Scientist: The target is the energy transducer TonB from Pedobacter frigoris, possibly a single domain of it: MDAQRDSASGKVVLSFFVDADGTVDDVKVERGVYPSLDQEAVRVVQASRGWIPGKQRGVPVRVKYNIPISFNLHR

The starting nanobody, numbered sequentially along the chain, is: QVQLVESGGGSAQPGGSLRLSCAVSGSISRINSVGWFRQAPGKQRELVARIFKFIGFTNYADSVKGRFTISRDNGWNTVYLQSNSLKPEDSAVYYCNVVKLIPGTVDSEDYWGQGTQVTVSS

Structure prediction before any mutation:
């Protein structure tokens, strides 16, 4: 079952890195809501593609993100 | 089962603006991100901008930073590319791309629109 079928909403705070090649790694739950929503948030970030890496003076670099992931099932 | 229709292309003068729209029909629930790509004749398709639905983050190619803005309506039924300070090198067919998650996996599917032509006079 996914978070949509649980009618869940809330903000799961994750940390993760986007590497110089645009890949995502080291996804961690910093502030959870409940297990099924937390797992879905991690999966969404782990499955994300098409990141343009952060750059320092034009050079791609590994960047850490620490952001809330919002789920809203009525949308 | 997502269908994408781009609109808003056309001709512009250098320095002008166009607002591209991507109408998204079908289920939006598993959309992970929406991107705009472009392809000029004889060139490879390139990513211009991407907005991540759940993550709430946007990325831009260096060639358009500060000039183009990706946005969306509250329902994710339409995604926009506001294209300002247009240059002849922005001339291309612009494509909307949706990435949907495959449920229960880290895999995804790509969906593409038919494209809309942008022509900036030289």
């Amino acid at each position: 079952m996914d978070a949509q079928r649980d009618s869940a909403s809330g903000k799961v705070v994750l940390s993760f890195f986007v590497d110089a090649d645009g890949t995502v790694d080291d996804v961690k739950v910093e502030r959870g809501v409940y297990p099924s929503l937390d797992q879905e948030a991690v999966r969404v970030v782990q499955a994300s593609r098409g990141w343009i890496p952060g750059k320092q003076r034009g050079v791609p670099v590994r960047v850490k993100y620490n952001i809330p992931i919002s789920f809203n099932l009525h949308r | 089962q997502v269908q994408l229709v781009e609109s808003g292309g056309g001709s512009a003068q250098p320095g002008g603006s166009l607002r591209l729209s991507c109408a998204v029909s079908g289920s939006i629930s598993r959309i992970n991100s929406v991107g705009w790509f472009r392809q000029a004749p004889g060139k490879q398709r390139e990513l211009v901008a991407r907005i991540f639905k759940f993550i709430g983050f946007t990325n831009y190619a260096d060639s358009v930073k500060g000039r183009f803005t990706i946005s969306r309506d509250n329902g994710w039924n339409t995604v926009y590319l506001q294209s300002n300070s247009l240059k002849p090198e922005d001339s291309a067919v612009y494509y909307c791309n949706v990435v949907k998650l495959i449920p229960g996996t880290v895999d995804s599917e790509d969906y593409w629109g038919q494209g809309t032509q942008v022509t900036v006079s030289s």

All structures and binding effects here are inferred by computation rather than observed.

What does D110->L do in the binder's CDR3?

Colleague: It is predicted to weaken binding. D110 forms a salt bridge with R49 in a target loop, whereas the uncharged leucine finds no steady partner. Other contacts shift too, and binder D62 loses its salt bridge to target K55. The lost charge pairing probably explains the cost, so D110 stays.

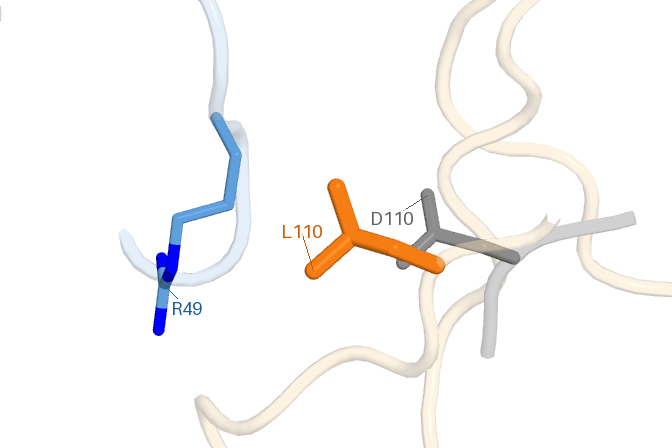
D110->L near target R49, with the old side chain in gray, the new one in orange and the target in blue. Only one of the repeated predictions is pictured each time, with dashes for its possible hydrogen bonds; the text goes by what most predictions agree on, which may be fewer bonds.

Scientist: And V99->A, also in CDR3?

Colleague: The modelled interface is about as good as before. V99 only grazes target R49, and alanine makes no lasting contact. That arginine loses its hydrogen bond to binder S108 but pairs with binder D107 and the V106 backbone, which may compensate. The working design keeps valine.

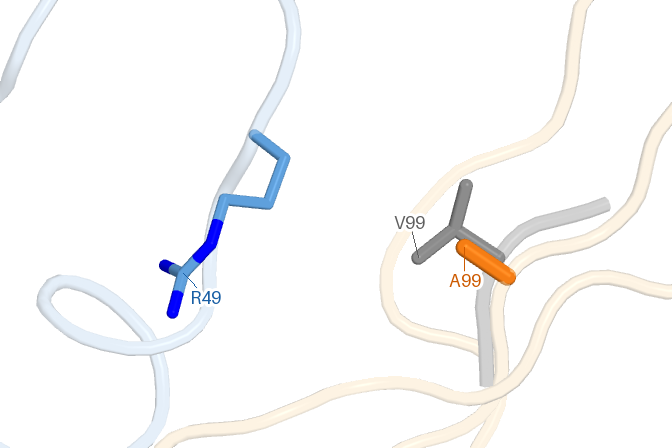
V99->A beside target R49.

Scientist: What about F54->V in CDR2?

Colleague: This swap is expected to help, and it enters the working design. Valine rests against target V44 and F71, just as phenylalanine does. Binder L101 gains contact with A47 in the target helix, while binder I55 lets go of target I69. The ring seems unnecessary, and removing it may let the binder settle better against the helix.

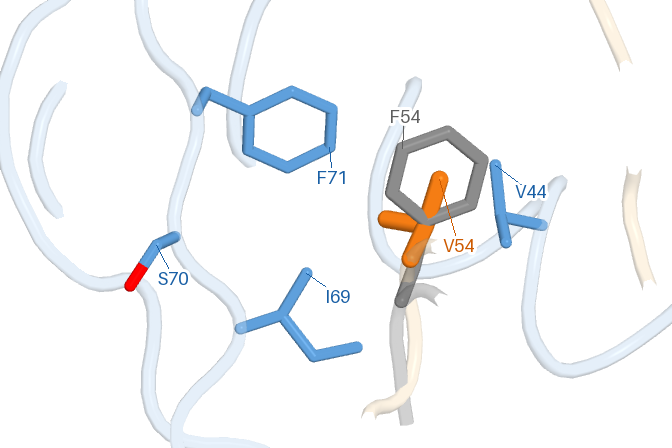
F54->V with target V44, I69, S70 and F71.

Scientist: With V54 in place, how does N59->H in CDR2 fare?

Colleague: The calculation disfavors it. N59 hydrogen-bonds to the backbone of target I52. Histidine lies against target W51 and I52 but lacks that bond, and binder F57 loses touch with target I67. Asparagine's short amide probably has the geometry this loop backbone needs, so it stays.

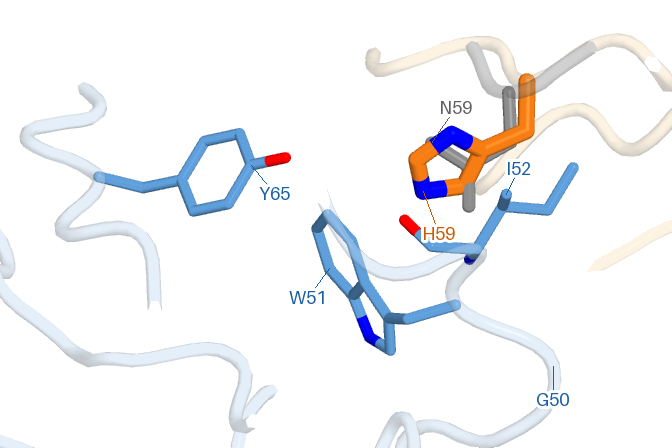
N59->H with target G50, W51, I52 and Y65.

Scientist: What happens with N32->L in CDR1?

Colleague: It is predicted to destabilize the complex severely and is dropped. N32 hydrogen-bonds to the backbone of target V44 and sits against target S48, where the helix gives way to the loop. The mutant cannot be placed reliably on the target. Leucine is similar in size but has no polar group, which suggests that the hydrogen bond matters.

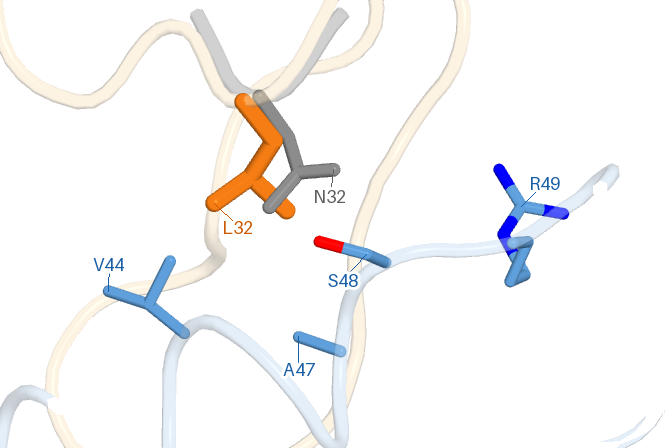
N32->L among target V44, A47, S48 and R49.

Scientist: Back in CDR2, what about N59->Y?

Colleague: That is expected to hurt badly. No trustworthy binding arrangement emerges, so tyrosine's contacts are unknown. Its hydroxyl lies much farther out than asparagine's amide and probably cannot reproduce the bond to target I52. Both ring-bearing replacements argue for keeping N59.

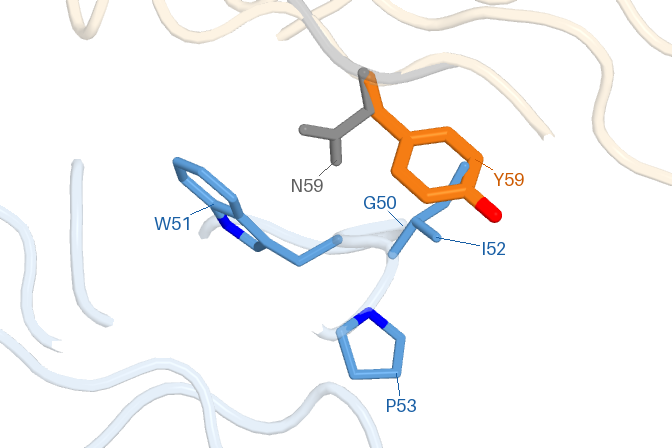
N59->Y laid onto the earlier design's pose, with target G50, W51, I52 and P53.

Scientist: Suppose a CDR2 charge is reversed, with R50->E?

Colleague: The calculation has no clear preference, but the binder docks differently. Arginine lies against target G50, while glutamate touches target S70 and hydrogen-bonds to its side chain and backbone. Because the pose changes, this does not show that the original site accepts an acid. The working design retains R50.

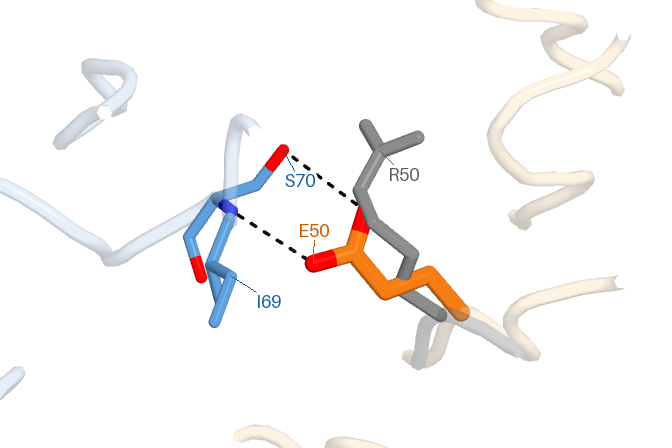
R50->E with target I69 and S70, the old binder laid onto the new pose.

Scientist: And R50->W at the same spot?

Colleague: Predicted binding weakens sharply, so arginine stays. In place of its contact with target G50, there is no dependable model of the complex. A broad, rigid ring may fit poorly where a flexible chain can follow the target loop.

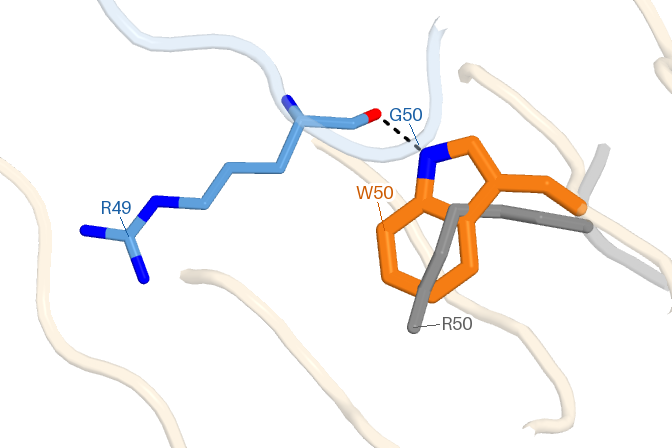
R50->W next to target R49 and G50.

Scientist: How does S33->Y in CDR1 come out?

Colleague: It is strongly disfavored by the calculation and is set aside. Serine only brushes target R49, yet the tyrosine mutant has no convincing placement. My inference is crowding: a small residue can make little contact and still occupy a spot with no room for a ring.

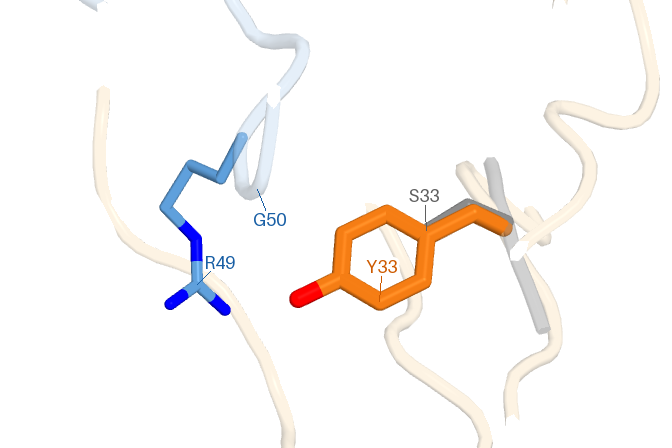
S33->Y laid onto the earlier design's pose, beside target R49 and G50.

Scientist: What does G104->W do in CDR3?

Colleague: It is expected neither to help nor to hurt. Glycine and tryptophan both just skim target R43, so the added bulk seems to find no useful surface. Glycine remains.

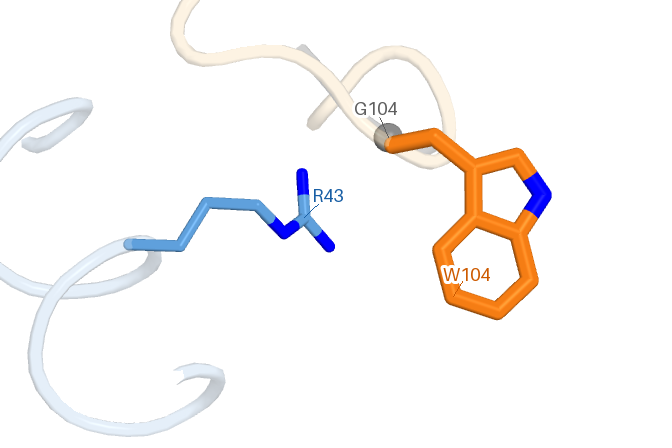
G104->W near target R43.

Scientist: And F52->N in CDR2?

Colleague: The modelled interface deteriorates greatly. F52 lies across target S48, R49 and W51, and with asparagine the binder's position becomes uncertain. A small polar amide probably cannot replace the broad nonpolar face covering this loop, so F52 is kept.

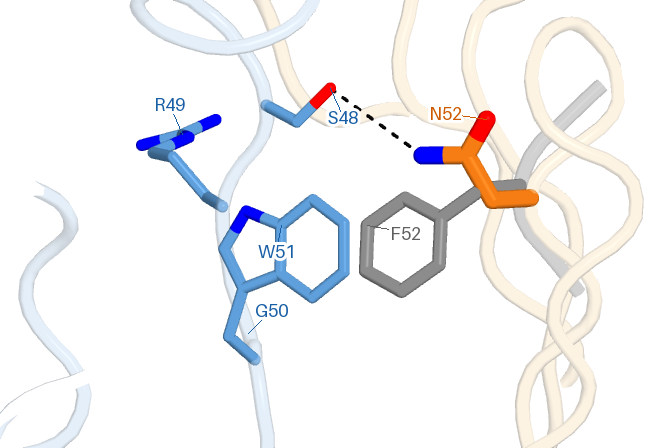
F52->N with target S48, R49, G50 and W51.

Scientist: What comes of T105->W in CDR3?

Colleague: It is predicted to destabilize the complex. T105 uses its backbone to hydrogen-bond with target R43. Tryptophan leans on that arginine instead, and the bond disappears. The larger side chain may shift the binder's backbone, with the new packing too little to compensate. Threonine stays.

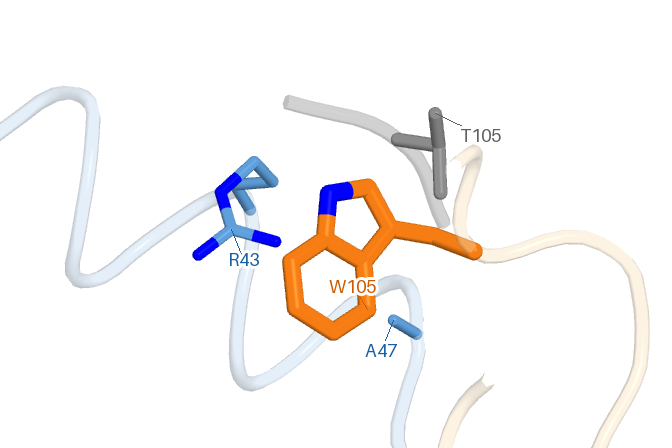
T105->W beside target R43 and A47.

Scientist: Returning to CDR2, what about V54->M?

Colleague: Predicted binding is essentially unchanged, and the working design keeps valine. Methionine touches the same target residues, V44 and F71. The site appears to accept either a short branched chain or a longer flexible one more readily than phenylalanine's rigid ring.

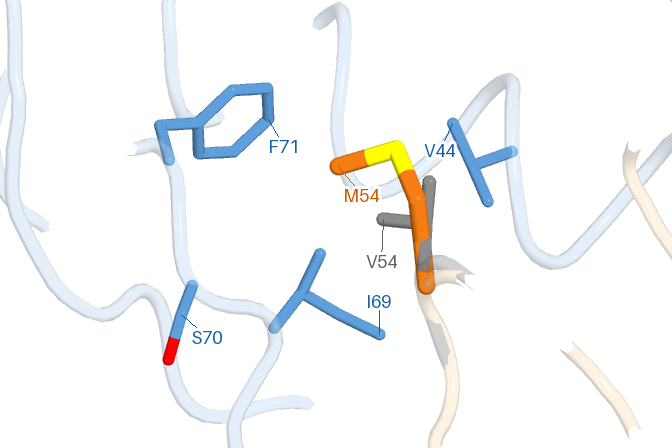
V54->M with target V44, I69, S70 and F71.

Scientist: In the same loop, how does R50->D fare?

Colleague: The calculation disfavors it heavily. Aspartate hardly reaches target R49 and G50, and binder N59 loses its bond to the backbone of target I52. Charge alone is a doubtful explanation, since glutamate breaks even in another pose and neutral tryptophan fares badly. Arginine stays, its reach and flexibility apparently suiting the original arrangement.

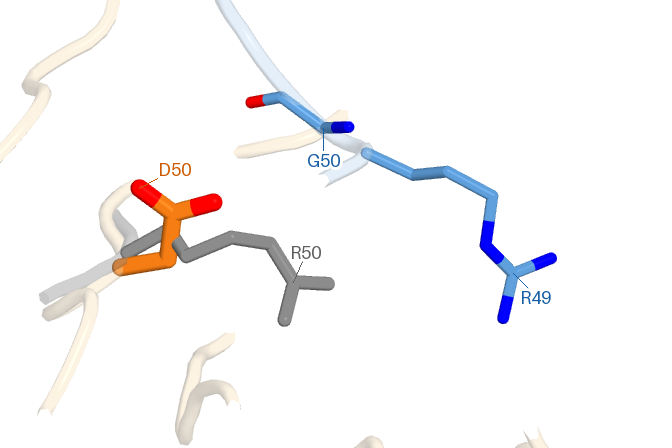
R50->D near target R49 and G50.

Scientist: What about L101->P in CDR3?

Colleague: This mutant is expected to hurt binding and is not kept. Leucine nestles against target V44 and A47, whereas proline scarcely meets A47. Binder T105 also loses its bond to target R43, binder V106 its contact with target A47, and binder D62 its salt bridge to target K55. Proline's constrained backbone may reshape CDR3 as well as removing nonpolar contact.

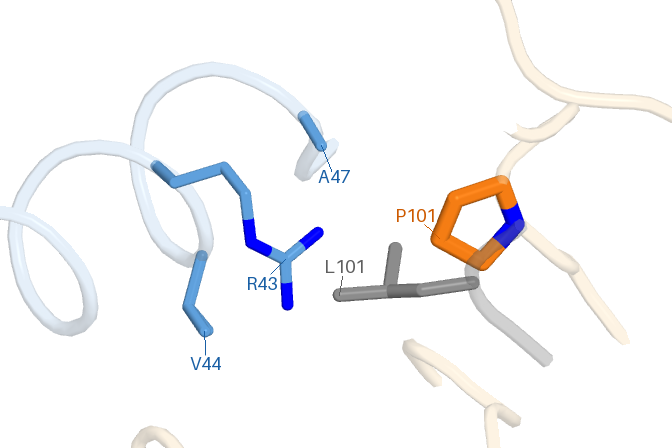
L101->P with target R43, V44 and A47.

Scientist: And F57->V in CDR2?

Colleague: It is predicted to strengthen binding greatly and joins the working design. Valine preserves the contacts with target W51 and Y65 but gives up I67 on the target strand. Elsewhere, binder D62 settles against target K55, binder V99 meets target R49, and the backbone of binder I102 hydrogen-bonds to target R43. The local contacts do not explain the gain, but a smaller side chain may allow a closer fit overall.

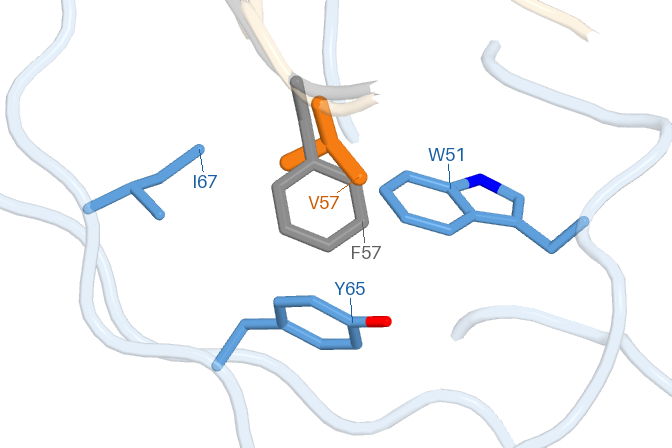
F57->V among target W51, Y65 and I67.

Scientist: Which design is best overall?

Colleague: The one carrying F54->V and F57->V. The calculation favors it by a wide margin over the start and models its interface confidently. Its sequence is: QVQLVESGGGSAQPGGSLRLSCAVSGSISRINSVGWFRQAPGKQRELVARIFKVIGVTNYADSVKGRFTISRDNGWNTVYLQSNSLKPEDSAVYYCNVVKLIPGTVDSEDYWGQGTQVTVSS

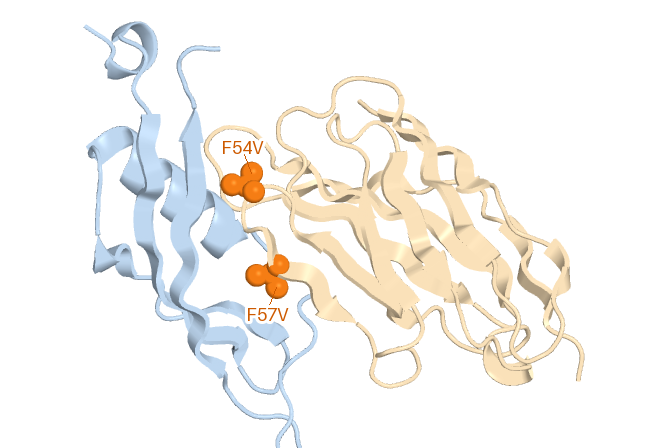
The whole final complex, with the target in pale blue, the binder in pale orange and the side chains changed by F54->V and F57->V as orange spheres.

Scientist: So what does this target want from a binder?

Colleague: The predictions favor nonpolar coverage of its helix and adjoining loop, held by well-placed polar groups. On the binder, that means aromatic F52 against target W51, leucine at 101 against the helix, and asparagines at 32 and 59 to bond with the target backbone. They also favor long, flexible R50, acidic D110 opposite target R49, and a CDR3 backbone able to reach target R43.

At binder positions 54 and 57, they prefer valine to phenylalanine, with methionine also acceptable at 54. They argue against rings at 33, 50, 59 and 105, aspartate at 50, proline at 101, and trading the polar side chains at 32 or 110 for leucine.